# Tuning a minibinder against a thioredoxin-like protein

The starting design is a helical minibinder of 93 residues: SMGDVRNAKKKVKKLPANSPKVSLMVKVVIYLLTKYLTKIMKGHPPTKAQIAVLKDTKKDLKKDLKKGSTSKLDKVLINILIDIIETIIKAYQ

Its target is a thioredoxin-like fold domain-containing protein from the Cyanobacteriota/Melainabacteria group: MKVKVFGKPGCEFCKTTMKKFETFLSRWEIKPEEVGLTFFDMETADGLAEGAFYSVTKIPSTVIEQDSDVLAHWHGKVPLSSEFQKFFEALKPASKGEVN

Here is the predicted structure of the unmutated complex.
């Protein structure tokens, strides 16, 4: 599963979006190797190209993708935890019966 | 054909995407085509909307060939990128 956040270094809402996912994944004890959380800097060639691929025209934008399927797209807003947590339910250790 | 797409991916991989002499626009197109070709090689062909984006990208590149400010290196790279775009469009039009 991949979480792609599109933004710029000076964008406060973009930083909030990244922090929100980082805090959420840590709180749910989801292993870092199970979720690729990446910031795409739209001031770089690579970030601009990635944004063009997903039709990103506003920041922050967030794409959740699994096996090349886009599961969710928030365009020009910070996602709510209640809107995205469902995509991570199967990754939560408690749902697997694991002991922390 | 898949052989033509595979050859196009090899071509784009060899392009000097990190050179400071290459313009931002050319770098962006190199990265964009790399992503399309990688997805195709993984069994994810471009959608009709993505083919339309590639046609628009080709038009923008052709405009840049005509600009006096476009460097000789950029013109060489732009012609290679146009050929790669045409290969993708022909395979999936």
């Amino acid at each position: 599963m991949k979480v792609k956040v599109f933004g710029k270094p000076g964008c406060e809402f973009c930083k909030t979006t990244m922090k929100k996912f980082e805090t959420f994944l840590s709180r749910w004890e989801i292993k870092p190797e199970e979720v690729g959380l990446t910031f795409f800097d739209m001031e770089t060639a690579d970030g601009l190209a990635e944004g063009a691929f997903y039709s990103v025209t506003k920041i922050p934008s967030t794409v959740i993708e699994q096996d090349s399927d886009v599961l969710a797209h928030w365009h020009g807003k910070v996602p709510l935890s209640s809107e995205f947590q469902k995509f991570f339910e199967a990754l939560k250790p408690a749902s697997k019966g694991e002991v922390n | 054909s898949m052989g033509d797409v595979r050859n196009a991916k090899k071509k784009v991989k060899k392009l000097p995407a990190n050179s400071p002499k290459v313009s931002l626009m050319v770098k962006v197109v190199i990265y964009l085509l790399t992503k399309y070709l990688t997805k195709i090689m993984k069994g994810h062909p471009p959608t009709k909307a993505q083919i339309a984006v590639l046609k628009d990208t080709k038009k923008d590149l052709k405009k840049d060939l005509k600009k006096g400010s476009t460097s000789k290196l950029d013109k060489v790279l732009i012609n290679i990128l146009i050929d790669i775009i045409e290969t993708i469009i022909k395979a999936y039009q």

The binder lays helix 2 across a largely helical patch. Its L24, V28 and Y31 gather around target A45, while its L32, K35, Y36 and K39 surround target F53. Binder H44, in the following loop, rests against target S68. All structures and outcomes here come from computational prediction, not from measurement.

Each round makes one change to the parent, the best design so far.

## Round 1

Problem: Binder Q50, in helix 3, only grazes target F53. What does Q50→I do?

Solution: It brings a large predicted loss and is dropped. The variant cannot be placed reliably, so contacts offer no explanation, though the polar amide may matter.

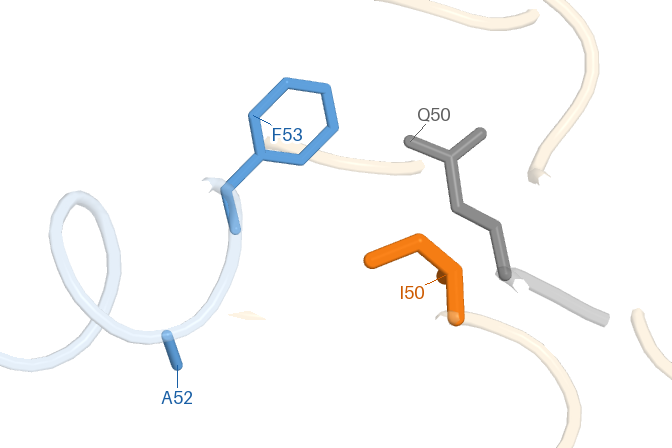
Q50→I near target A52 and F53, with the old side chain gray, the new one orange and target residues blue. In every panel, a dashed line is a polar contact in that particular model; the text follows the consensus of the predictions, so the two can differ.

## Round 2

Problem: K35, in binder helix 2, forms a salt bridge with target E50, touches target F53 and Y54, and lies near the target's positive K4. How does K35→R fare?

Solution: The change is predicted to impair binding, so lysine stays. No dependable binding mode emerges. Arginine keeps the charge, which suggests that its broader, flatter tip fits less well.

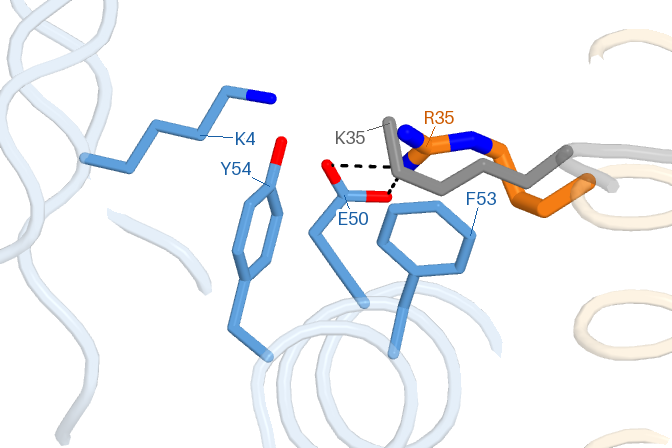
K35→R beside target K4, E50, F53 and Y54.

## Round 3

Problem: The same lysine lies against target E50, F53 and Y54. What follows from K35→M?

Solution: Methionine is expected to reduce affinity and is set aside. Its contacts are uncertain. It has a similar reach but no charge, so losing the salt bridge probably outweighs any relief from repulsion by target K4.

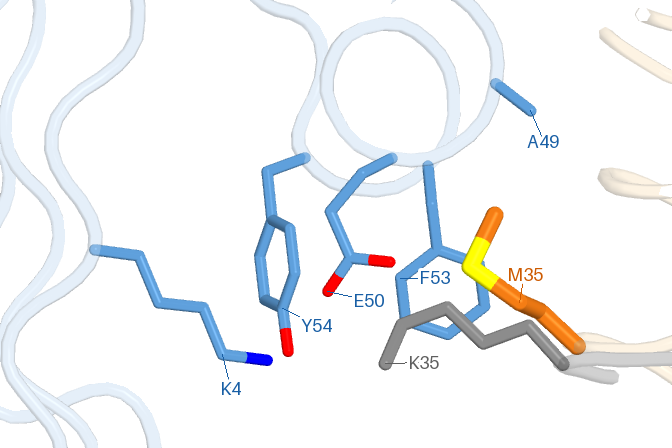
K35→M with target K4, A49, E50, F53 and Y54.

## Round 4

Problem: D64, in binder helix 3, has no lasting contact with the target. What is the effect of D64→E?

Solution: The result is a predicted gain, and E64 enters the parent. It makes no stable target contact either, so the cause is unclear. Glutamate generally suits helices better than aspartate and may steady the fold.

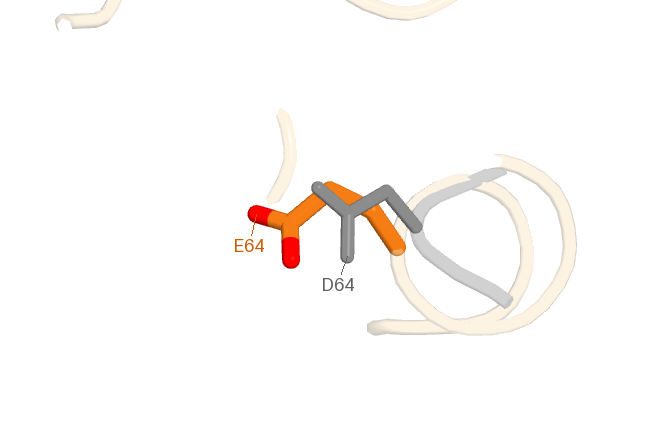
D64→E, with no target residue close enough to draw.

## Round 5

Problem: Binder L81 sits in helix 4, outside the interface. How does the design respond to L81→A?

Solution: This is predicted to be very harmful, and leucine remains. Alanine also stays off the target. Its small side chain may leave a cavity among the binder's own helices, weakening support for the binding face.

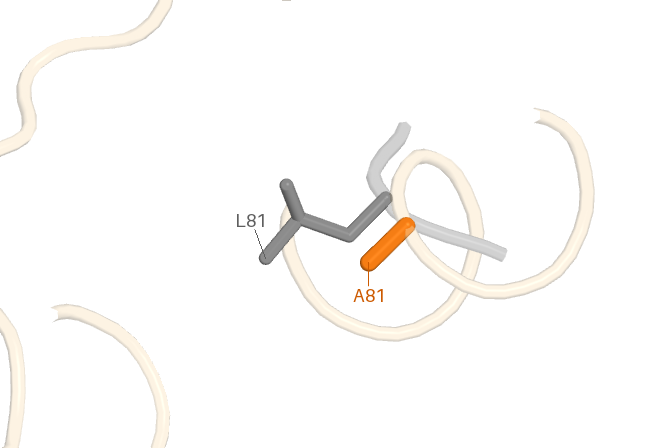
L81→A, with no target residue within drawing range.

## Round 6

Problem: Y31, in binder helix 2, rests on target A45 and D46. What comes of Y31→K?

Solution: Lysine is expected to enhance affinity greatly and is carried forward. It keeps both contacts and adds a salt bridge to D46, the likely source of the benefit. Elsewhere, binder K35 loses the D46 salt bridge and A49 contact it has with the target in the parent, and again lies near target K4. Binder K39 loses a salt bridge to target E65.

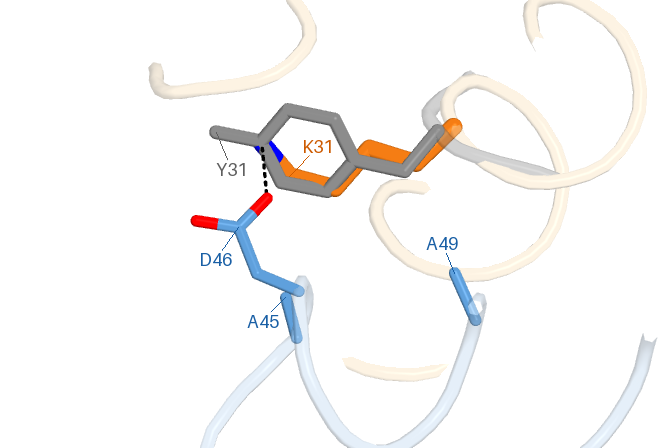
Y31→K beside target A45, D46 and A49.

## Round 7

Problem: K75, in binder helix 4, has no regular partner on the target. What does K75→R do?

Solution: It is predicted to be harmless but no help, and the parent stands. Arginine finds no partner either, and presumably both positive residues serve equally here.

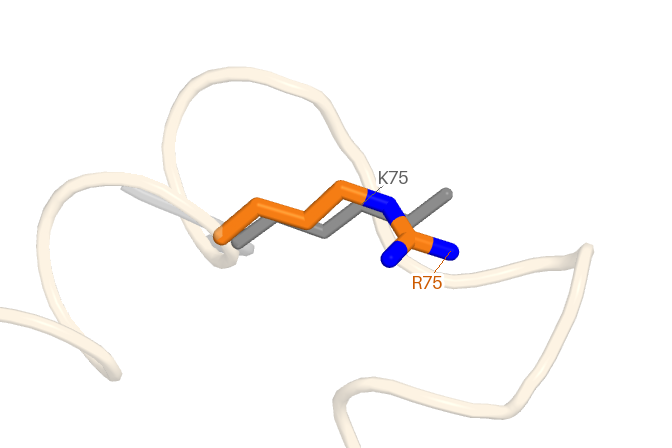
K75→R, with no target residue near enough to show.

## Round 8

Problem: Binder K31 touches target A45 and pairs with target D46. How does K31→D turn out?

Solution: A large predicted loss rules it out. The model settles on no clear complex. Aspartate would face another negative charge at D46, probably turning attraction into repulsion.

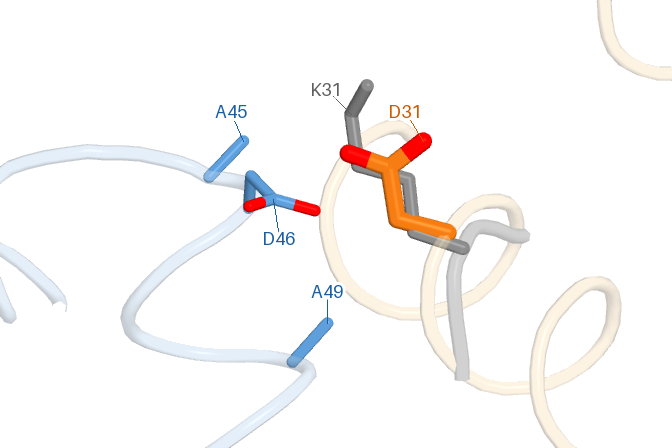
K31→D near target A45, D46 and A49.

## Round 9

Problem: Binder K35 now leans on target F53 and pairs with target E50, close to target K4. What happens with K35→Q?

Solution: Glutamine is predicted to impair binding severely and is not kept. It retains only the F53 contact. A neutral amide apparently cannot replace the positive charge facing E50.

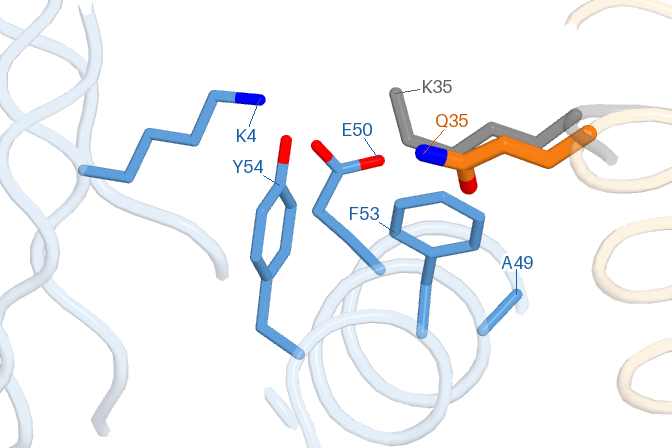
K35→Q among target K4, A49, E50, F53 and Y54.

## Round 10

Problem: Binder K35 meets both acidic E50 and aromatic F53 on the target. Where does K35→F lead?

Solution: The change is expected to reduce affinity sharply, leaving the parent in place. No trustworthy arrangement is found. The rigid ring cannot form a salt bridge and may also crowd the site.

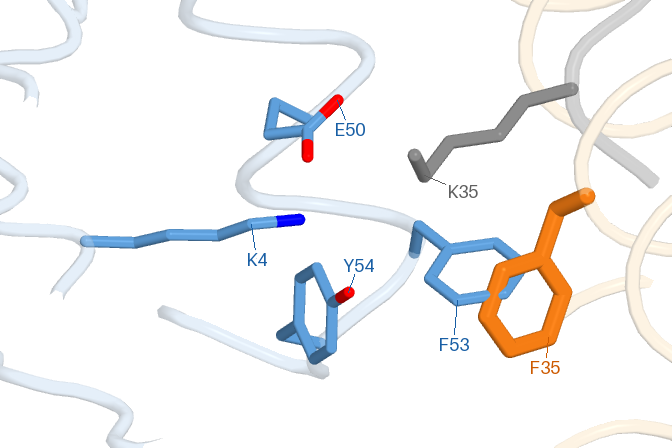
K35→F laid onto the parent's pose, with target K4, E50, F53 and Y54.

## Round 11

Problem: Binder K31 lies along target A45 while forming its salt bridge with target D46. What does K31→L bring?

Solution: It gives a predicted loss, so K31 stays. Leucine touches target A45, D46 and A49 but forms no salt bridge. Together with tyrosine and aspartate, it suggests an order of preference here: positive, then neutral, then negative.

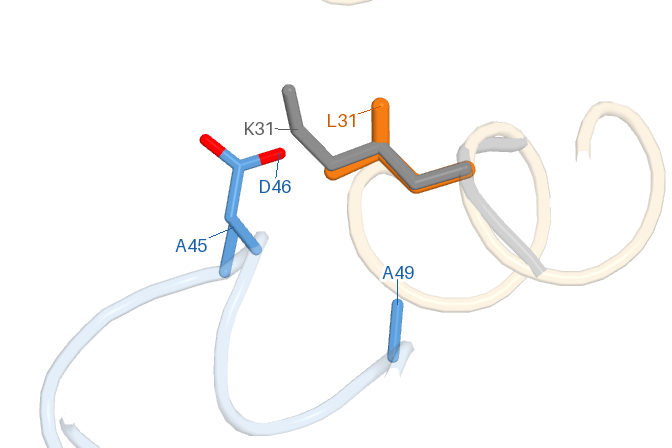
K31→L against target A45, D46 and A49.

## Round 12

Problem: Y36, in binder helix 2, sits against target F53. How does Y36→I fare?

Solution: Isoleucine is predicted to improve binding and joins the parent. It still touches F53, and binder Q50 now rests on that residue and hydrogen-bonds to its backbone. The smaller side chain may give Q50 room to approach.

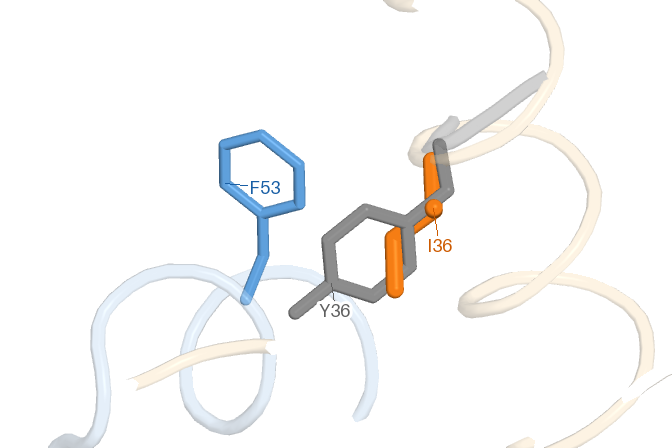
Y36→I next to target F53.

## Round 13

Problem: Binder I36 contacts target F53. What is the effect of I36→W?

Solution: The predicted loss is large, and isoleucine is retained. Tryptophan touches F53 too, but binder Q50 loses both its hydrogen bond and its packing there. As with tyrosine, a bulky ring seems to keep Q50 away.

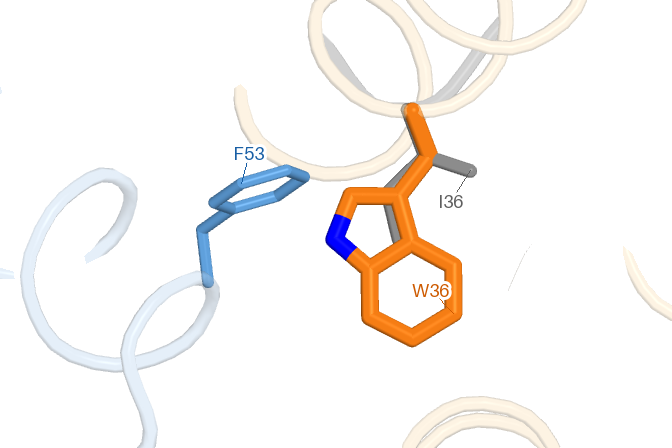
I36→W next to target F53.

## Round 14

Problem: K21, in a binder loop, makes no persistent target contact. What follows from K21→A?

Solution: Predicted binding is essentially unchanged, and the change is not adopted. Alanine also lacks a target partner, so this charge appears dispensable.

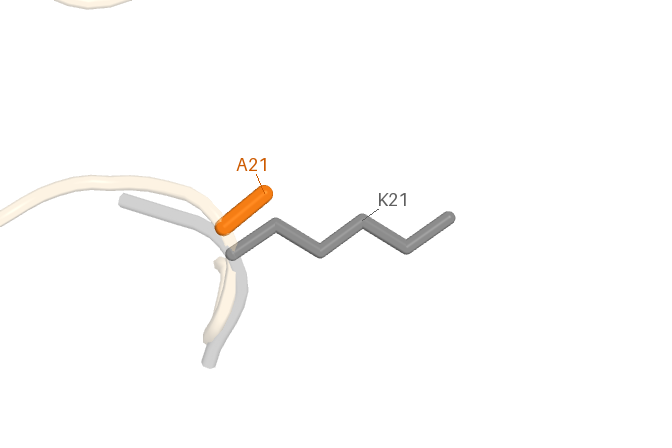
K21→A, with no target residue close enough to appear.

## Round 15

Problem: K39, in binder helix 2, touches target F53 and hydrogen-bonds to target S68. What happens with K39→F?

Solution: Affinity is expected to stay about the same, and the parent keeps lysine. Phenylalanine holds the F53 contact without the hydrogen bond, while binder K35 gains contact with target A49 and is no longer near target K4. These shifts may cancel, or the hydrogen bond may add little.

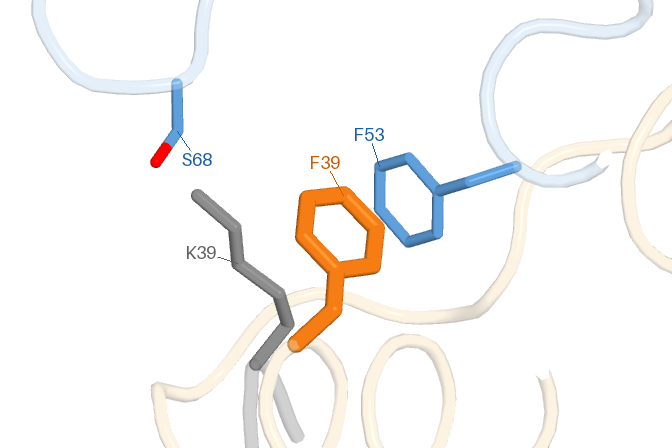
K39→F with target F53 and S68.

## Round 16

Problem: L32, in binder helix 2, nestles against target A52 and F53. How does L32→M turn out?

Solution: Methionine is predicted to be harmful and is discarded. It keeps A52 but loses F53, although binder K31 gains contact with target A49. Leucine's branched end probably spans the two residues better than a flexible, unbranched chain.

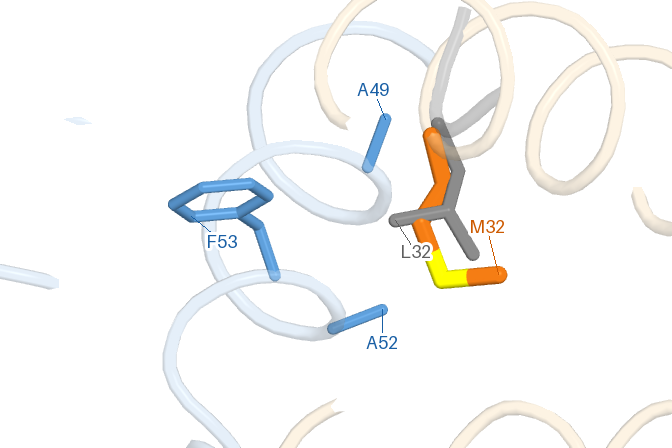
L32→M near target A49, A52 and F53.

## The final design and what the target wants

The best design carries Y31→K/Y36→I/D64→E, a large predicted gain over the start, and its interface is modelled with confidence.

Final sequence: SMGDVRNAKKKVKKLPANSPKVSLMVKVVIKLLTKILTKIMKGHPPTKAQIAVLKDTKKDLKKELKKGSTSKLDKVLINILIDIIETIIKAYQ

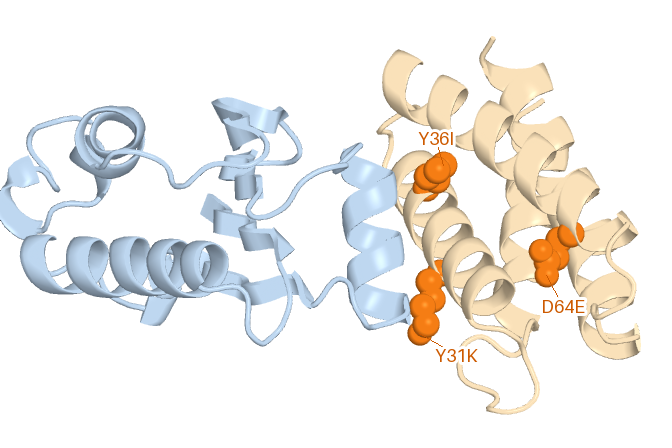
The final complex, with the target pale blue, the binder pale orange and the side chains of Y31→K/Y36→I/D64→E as orange spheres.

The predictions favor a binder helix that combines nonpolar packing with well-placed positive charges. Binder L24 and V28 cover target A45 and L48, and binder L32 spans target A52 and F53. Alongside them, lysines at binder positions 31 and 35 pair with target D46 and E50, respectively.

Around target F53, the predictions favor a compact, branched residue at binder position 36, with glutamine at 50 able to reach the target backbone. Binder position 39 accepts lysine or phenylalanine. Away from the interface, glutamate is preferred to aspartate at 64, and positions 21 and 75 tolerate the changes tried.

In the binder, the predictions argue against a neutral or, especially, an acidic residue at 31, and against every tested replacement for K35, even arginine. They also disfavor methionine at 32, a large ring at 36, isoleucine at 50, and trimming L81 to alanine.